# Substitutions in an antibody Fv against a VRR-NUC domain-containing protein

The target is a VRR-NUC domain-containing protein: MREAVVENKLRNATKQRGGIALKFTSPGLAGVPDRLIILPGEKYAFVEVKRPGGKTRPIQKIRHQQLRNLGCKVYILDHPDNITDILNEIQAV

The starting Fv: VH: EVQLVQSGAEVKKPGESLKISCKGSGYGTTLWSVGWVRQMPGKGLEWMGLIDTSESKTEYSPSFQGQVTISADKSITTAYLQWSSLKASDTAMYYCARRSLSIQRVFASWGQGTLVTVSS VL: DIVMTQTPLSSPVTLGQPASISCRSSQSLLDKDGADDLSWLQQRPGQPPRLLIYEAAWRASGVPDRFSGSGAGTDFTLKISRVEAEDVGVYYCMQSVNGRYTFGGGTKVEIK

Backbone model:
Amino acid sequence: MREAVVENKLRNATKQRGGIALKFTSPGLAGVPDRLIILPGEKYAFVEVKRPGGKTRPIQKIRHQQLRNLGCKVYILDHPDNITDILNEIQAV
Amino acid sequence: EVQLVQSGAEVKKPGESLKISCKGSGYGTTLWSVGWVRQMPGKGLEWMGLIDTSESKTEYSPSFQGQVTISADKSITTAYLQWSSLKASDTAMYYCARRSLSIQRVFASWGQGTLVTVSS
Amino acid sequence: DIVMTQTPLSSPVTLGQPASISCRSSQSLLDKDGADDLSWLQQRPGQPPRLLIYEAAWRASGVPDRFSGSGAGTDFTLKISRVEAEDVGVYYCMQSVNGRYTFGGGTKVEIK
């Protein structure tokens, strides 16, 4: 299963919960997460999407740590069956 | 973080069956990958195996293949470790752990442990 | 299976002094993505294990920066720059190559 398939499943599941999965980019700053997930009630988190079995690159790990140090939630979606778990955790905040 | 709550301590005799549990708690919690670890009295940690509920797949360490059964019930967010016939050598602390959603291929949430004592 | 060998078995340390723990694997832990599949766990007395370090050198959330991991391939080190009373316990390395897991034998850190 390719990364794009996993990402599309995330986007659809987010929409089903009344949210939006924004494509997140930061020109000039490498390694930012692929998506900013926003759910009703100002619930949000960053999600890095990988194909099943794919690992984050070192620059992504640095960026994720930077965001976490600022208080943001950053999840890694490397299997489509984890979409529900991730979205549930975002909503529970 | 997901909390894992394990069933209570067990005192059993050799030859008896046993099934211990590991339940994920917290709103919206689901199990997707849970591993089991044995720690014999005064000894180190031993990996027993895991269940990956996303692929309905169990994997066992070679030392534990055929010795125990790992299973799960996703409807109640619970994983199980079971023996059909306990031996005295099964006396140990047993931990469950769930794979992290934030760090790949590591187990960051651990249960409190279930002490199993098997003696005549 | 990949054998993980830890040294020393016991590390008595004066409070505030450094501690260093070695882990050696029988095979390279380097995966196809260029990361070492090596984690460090802490087990305080009477408690379940706790993740400290993943991929050889990355600290888990909430782990103090006095803990650092280093090494690559087959040789790995966990360092505690200044041991505190709360650091007493047993430390385990764990490999996760190909979704298979094995632990080192453990290193007991204690205050002398």
């Amino acid at each position: 299963m390719r990364e794009a398939v996993v990402e599309n499943k995330l986007r659809n599941a987010t929409k089903q919960r009344g949210g939006i999965a924004l494509k997140f980019t930061s020109p000039g700053l490498a390694g930012v997460p692929d998506r900013l997930i926003i759910l009703p009630g100002e619930k949000y988190a960053f999600v890095e999407v990988k194909r099943p079995g794919g690992k984050t690159r070192p620059i992504q790990k640095i960026r994720h740590q930077q965001l976490r140090n600022l208080g943001c939630k950053v999840y890694i979606l490397d299997h489509p069956d984890n979409i529900t778990d991730i979205l549930n955790e975002i909503q529970a905040v | 973080e997901v909390q894992l709550v394990q069933s209570g301590a067990e005192v059993k005799k050799p030859g008896e069956s046993l099934k211990i549990s590991c339940k994920g708690s917290g709103y919206g919690t689901t199990l997707w990958s849970v591993g089991w670890v044995r720690q014999m009295p005064g000894k180190g940690l031993e990996w027993m195996g895991l269940i990956d509920t996303s692929e309905s797949k169990t994997e066992y360490s070679p030392s534990f293949q055929g010795q125990v059964t790992i299973s799960a019930d996703k409807s109640i967010t619970t994983a199980y470790l079971q023996w059909s016939s306990l031996k005295a050598s099964d006396t140990a602390m047993y931990y469950c752990a769930r794979r992290s959603l934030s760090i790949q291929r590591v187990f960051a949430s651990w249960g409190q442990g279930t002490l199993v004592t098997v003696s005549s | 299976d990949i054998v993980m060998t830890q040294t020393p078995l016991s590390s008595p340390v004066t409070l505030g002094q450094p501690a260093s723990i070695s882990c050696r694997s029988s095979q390279s832990l380097l995966d196809k993505d260029g990361a070492d599949d090596l984690s460090w766990l802490q087990q305080r007395p009477g408690q379940p294990p706790r993740l400290l370090i993943y991929e050889a050198a990355w600290r888990a959330s909430g782990v103090p920066d006095r803990f650092s991991g280093s090494g690559a391939g087959t040789d790995f080190t966990l360092k505690i720059s200044r041991v505190e009373a709360e650091d007493v316990g047993v430390y385990y390395c764990m490999q996760s190559v190909n979704g298979r897991y094995t632990f080192g034998g453990g290193t007991k850190v204690e205050i002398k």

Every structure and every effect on binding described here comes from computational prediction, not from measurement.

## Step 1: Q to E at position H:104

Binder residues carry H: (heavy) or L: (light), target residues have no prefix, and each chain is numbered sequentially. H:Q104, in CDR-H3, hydrogen-bonds to the backbones of G54 and T56 and the side chains of T56 and D78, and rests against K55 and I76.

With glutamate, predicted binding is much weaker, so the start remains the parent. The variant cannot be placed reliably on the target. Plausibly, an acid is repelled by D78 where the amide could donate a hydrogen bond.

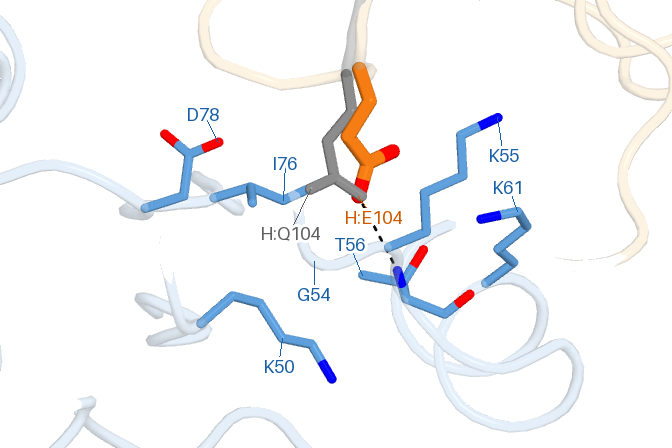
Q (gray) to E (orange) at position H:104, with target residues including G54, K55, T56 and D78 in blue. Only one of the repeated predictions is pictured each time, with dashes for its possible hydrogen bonds; a bond that most other predictions lack is treated as absent in the text.

## Step 2: W to S at position H:32

In CDR-H1, H:W32 lies against target N82.

The serine variant is expected to be a stronger binder and becomes the parent. H:S32 only grazes N82 and D85, so the benefit may come from removing a ring too bulky for this spot.

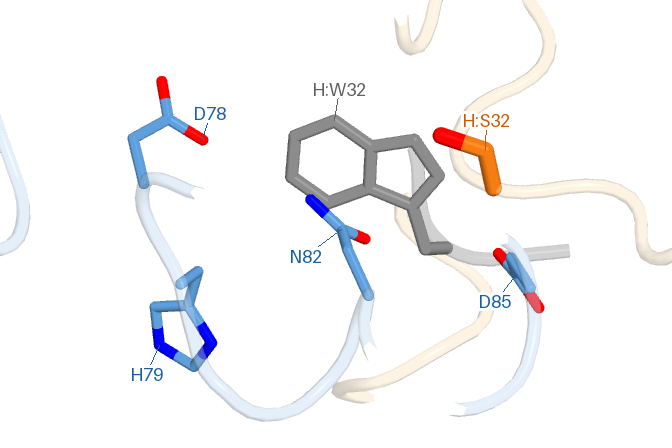
W to S at position H:32, with target D78, H79, N82 and D85.

## Step 3: Q to E at position H:104

In the new parent, H:Q104 still hydrogen-bonds to D78 and the backbones of G54 and T56, and touches K55 and I76.

The substitution is predicted to be very harmful and is dropped. Glutamate bonds to T56 and stays against K55 and I76, while L:E55 gains a salt bridge to K55. However, the bonds to G54 and D78 disappear, probably because a carboxylate has no hydrogen to donate.

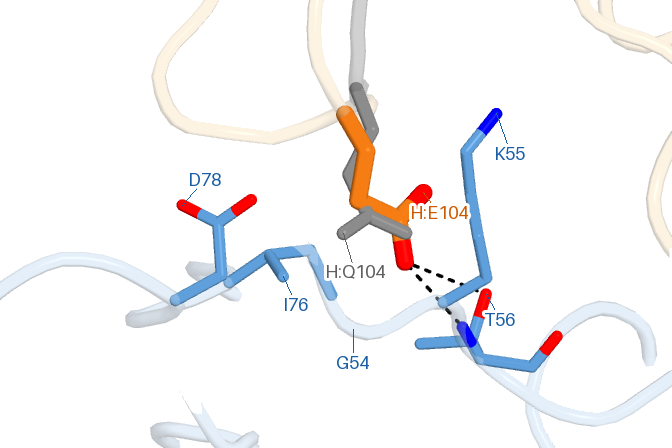
Q to E at position H:104, with target G54, K55, T56, I76 and D78.

## Step 4: Q to R at position H:104

The same glutamine, bonded to G54, T56 and D78, now gives way to a long, positive side chain.

Predicted binding is far weaker, and the parent stands. No dependable model of the complex emerges. Arginine can donate hydrogen bonds, which suggests that size and geometry also matter here.

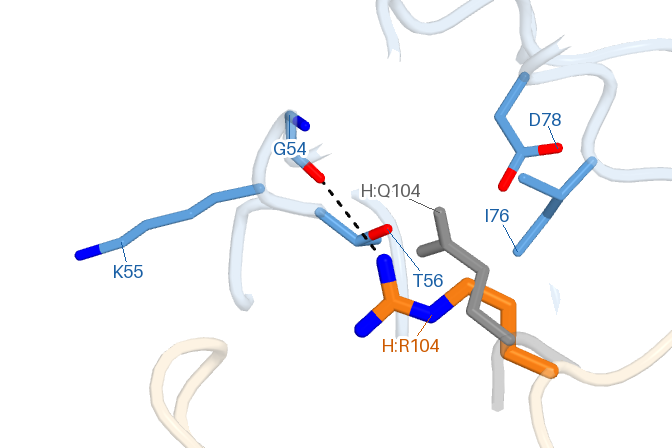
Q to R at position H:104, with target G54, K55, T56, I76 and D78.

## Step 5: D to Y at position L:37

L:D37, in CDR-L1, forms a salt bridge with target K55.

Tyrosine makes predicted binding stronger and is carried forward alongside H:S32. It hydrogen-bonds to K61, and the Fv shifts on the target. H:S54 gains contact with H79 and a hydrogen bond to D81, H:R98 pairs with D85, and H:E55 moves away from the like-charged D81. In exchange, H:T30 no longer presses against D85, and H:Q104 releases G54. The gain probably reflects this whole rearrangement.

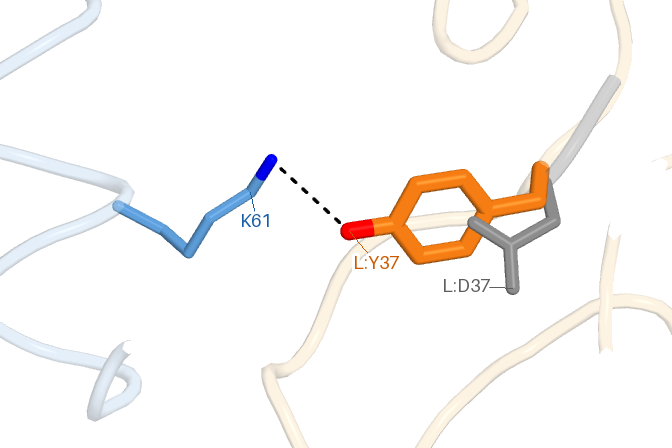
D to Y at position L:37, with target K61 and the old binder overlaid on the new pose.

## Step 6: K to S at position L:32

L:K32, also in CDR-L1, just brushes target P58.

Predicted binding is essentially unchanged, and the parent keeps lysine. Serine makes a hydrogen bond to K55 while H:S54 loses its bond to D81, so the changes may cancel.

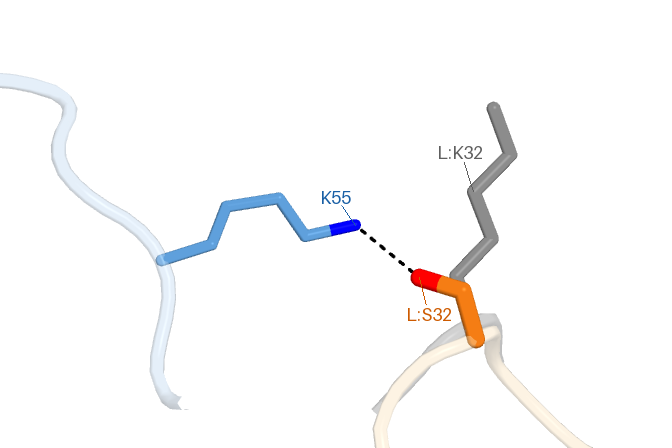
K to S at position L:32, with target K55.

## Step 7: I to D at position H:103

In CDR-H3, H:I103 leans against target R68.

This variant is expected to be a weaker binder and is set aside. Aspartate forms salt bridges with K61 and R68 and hydrogen bonds with T56 and H64, but neighbouring H:S102 loses its backbone bond to R68 and its contact with Y75. Disturbing the loop and stripping water from a charge may cost more than the new bonds repay.

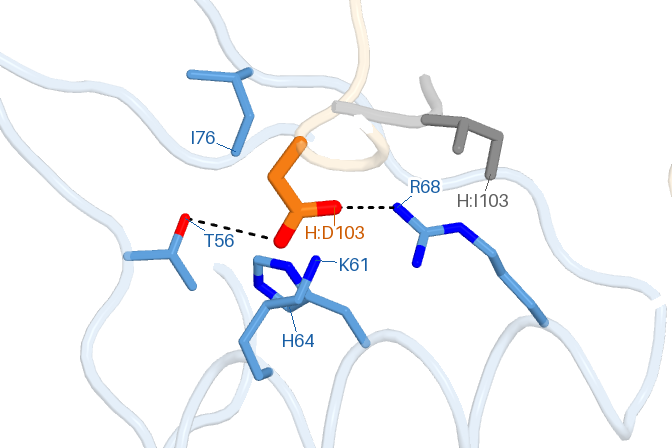
I to D at position H:103, with target T56, K61, H64, R68 and I76 and the old binder overlaid on the new pose.

## Step 8: S to K at position H:54

H:S54, in CDR-H2, sits against target H79 and D81 and hydrogen-bonds to the latter.

Lysine is predicted to be harmful, so serine stays. Only the H79 contact survives, and H:I103 leaves R68, although H:T29 gains a bond to D85. No salt bridge to D81 forms, perhaps because lysine is too long to pair with so close a neighbour.

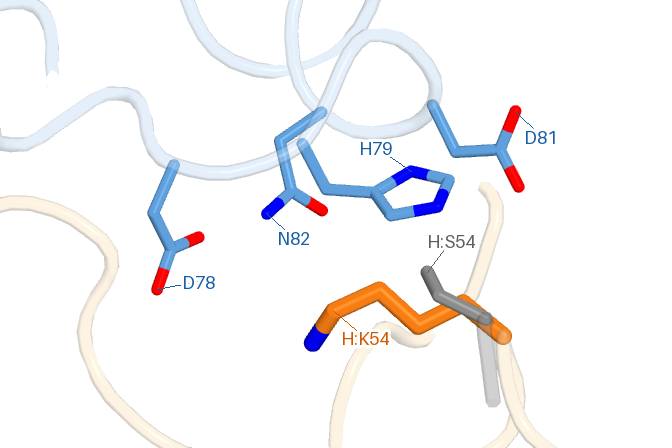
S to K at position H:54, with target D78, H79, D81 and N82.

## Step 9: D to M at position L:33

In the parent, L:D33 of CDR-L1 lies alongside target K61.

Methionine leaves predicted binding much weaker and is not kept. It touches K55 instead, and the Fv shifts, undoing much of step 5: H:S54 loses H79 and its bond to D81, H:R98 loses D85, and H:E55 again approaches D81. A negative charge near K61 may help hold the parent's orientation.

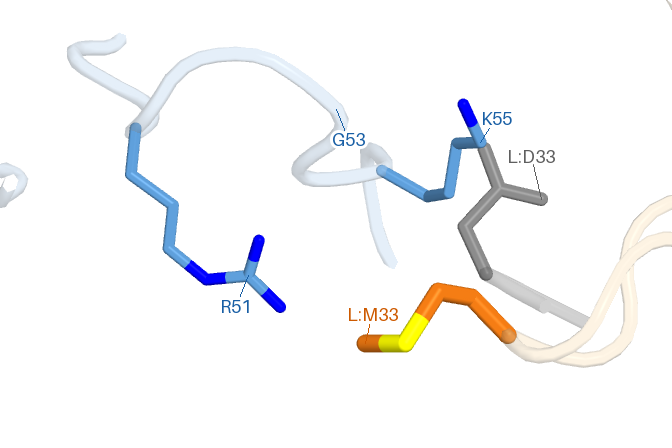
D to M at position L:33, with target R51, G53 and K55 and the old binder overlaid on the new pose.

## Step 10: W to N at position L:58

L:W58, in CDR-L2, covers Q65 and N69 on a target helix.

The substitution is predicted to be harmless but offers no clear gain, so the parent is unchanged. Asparagine touches only Q65, and H:I103 loses contact with R68. Apparently the large ring adds little here.

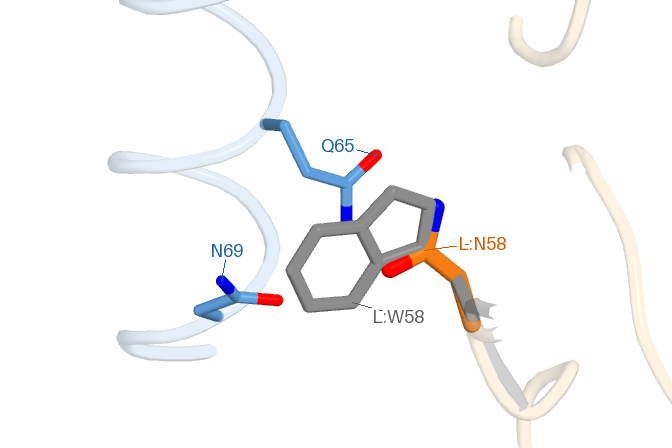
W to N at position L:58, with target Q65 and N69.

## Step 11: Q to E at position H:104

In the parent carrying L:Y37, H:Q104 hydrogen-bonds to target T56 and K61.

This time predicted binding is stronger, and glutamate joins the parent. It keeps the T56 bond, forms a salt bridge with K61 and touches I76. In steps 1 and 3, this position's partners included D78 and the G54 backbone, which suit an amide. The shifted pose supplies a lysine instead, which likely explains why the same substitution has the opposite effect.

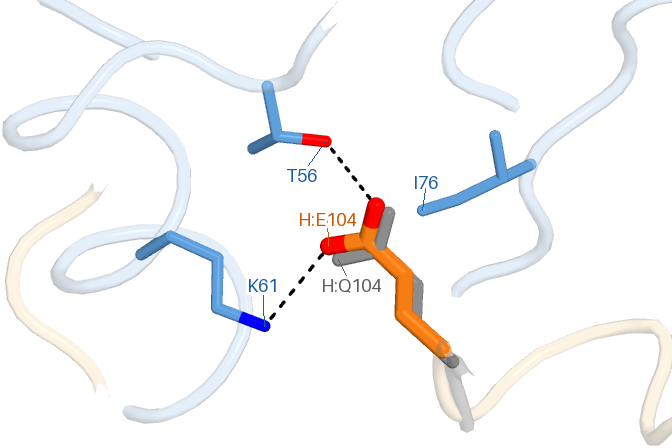
Q to E at position H:104, with target T56, K61 and I76.

## Step 12: L to V at position H:101

H:L101, in CDR-H3, nestles among target Y75, N82, D85 and I86, and its backbone hydrogen-bonds to that of I76.

The valine variant is expected to be a much weaker binder and is discarded. Most contacts persist, but valine misses D85, and H:I103 comes away from R68. The shorter side chain probably underfills this space between strand and helix.

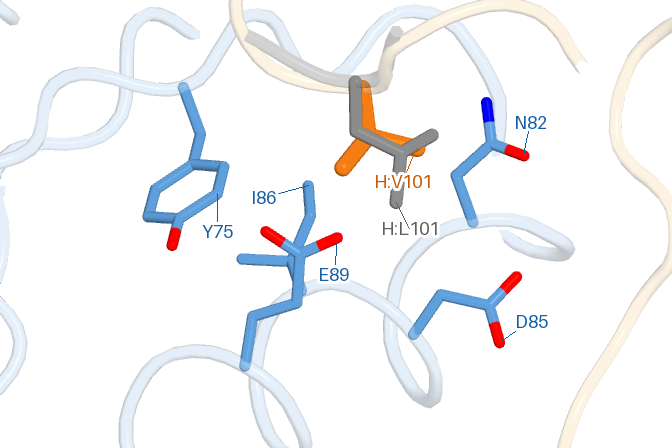
L to V at position H:101, with target Y75, N82, D85, I86 and E89.

## Step 13: Y to H at position L:54

The framework residue L:Y54 rests on target Q65 and hydrogen-bonds to it.

Histidine is predicted to be very harmful, so tyrosine remains. The smaller ring scarcely reaches Q65, L:W58 loses N69, and H:I103 loses R68, although L:D33 gains a salt bridge to K61. Since those N69 and R68 contacts vanish harmlessly in step 10, the loosened hold on Q65 is the likelier cause.

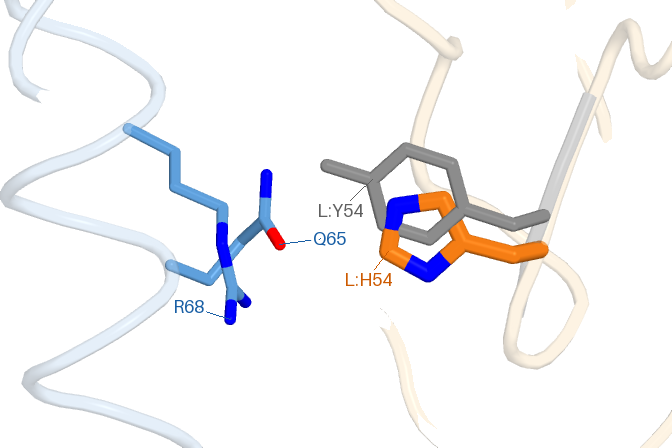
Y to H at position L:54, with target Q65 and R68.

## Step 14: D to N at position L:33

L:D33, still against target K61, is exchanged for a neutral residue of similar shape.

Predicted binding is far weaker, and aspartate is retained. Asparagine touches K61 too, so the contacts do not explain the result. Together with step 9, it suggests that the negative charge matters.

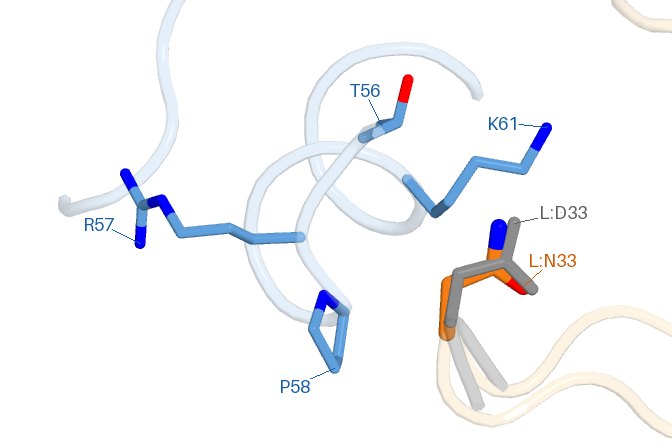
D to N at position L:33, with target T56, R57, P58 and K61.

## Step 15: K to S at position L:32

With H:E104 in place, L:K32 still makes only glancing contact with target P58.

Predicted binding stays about the same, and the substitution is not adopted. Serine likewise skims P58, while H:S54 loses its bond to D81 and H:E104 its contact with I76. This position seems peripheral.

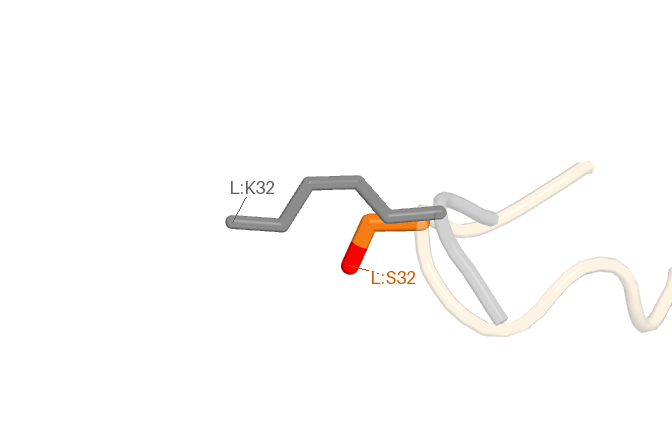
K to S at position L:32, with no target residue near enough to draw.

## The final design and what the predictions favor

The best design combines W to S at position H:32, D to Y at position L:37 and Q to E at position H:104. It is expected to be a much stronger binder than the start, and its interface is modelled with confidence.

Its sequence: VH: EVQLVQSGAEVKKPGESLKISCKGSGYGTTLSSVGWVRQMPGKGLEWMGLIDTSESKTEYSPSFQGQVTISADKSITTAYLQWSSLKASDTAMYYCARRSLSIERVFASWGQGTLVTVSS VL: DIVMTQTPLSSPVTLGQPASISCRSSQSLLDKDGADYLSWLQQRPGQPPRLLIYEAAWRASGVPDRFSGSGAGTDFTLKISRVEAEDVGVYYCMQSVNGRYTFGGGTKVEIK

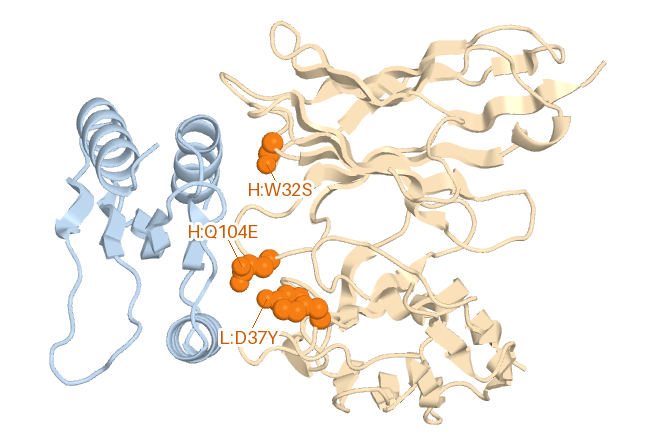
The final complex, with the target pale blue, the binder pale orange and side chains that differ from the start as orange spheres.

In CDR-H3, the predictions favor leucine at H:101, filling the space by target Y75, N82, D85 and I86 while its backbone pairs with I76. At H:103, they prefer hydrophobic isoleucine to aspartate.

Around target K61, they favor acids and hydrogen-bonding groups: L:Y37, L:D33 and H:E104, with L:E55 adding an untested salt bridge. Glutamate at H:104 is favored only in the pose where it pairs with K61; facing D78, glutamine is preferred. Further along the K61 helix, Q65 is better served by tyrosine than histidine at L:54.

Near target D81 and N82, small serines at H:32 and H:54 are favored, while L:32 tolerates serine and L:58 asparagine. The predictions argue against bulk at H:32 or H:54, a shorter side chain at H:101, arginine at H:104 and loss of the charge at L:33.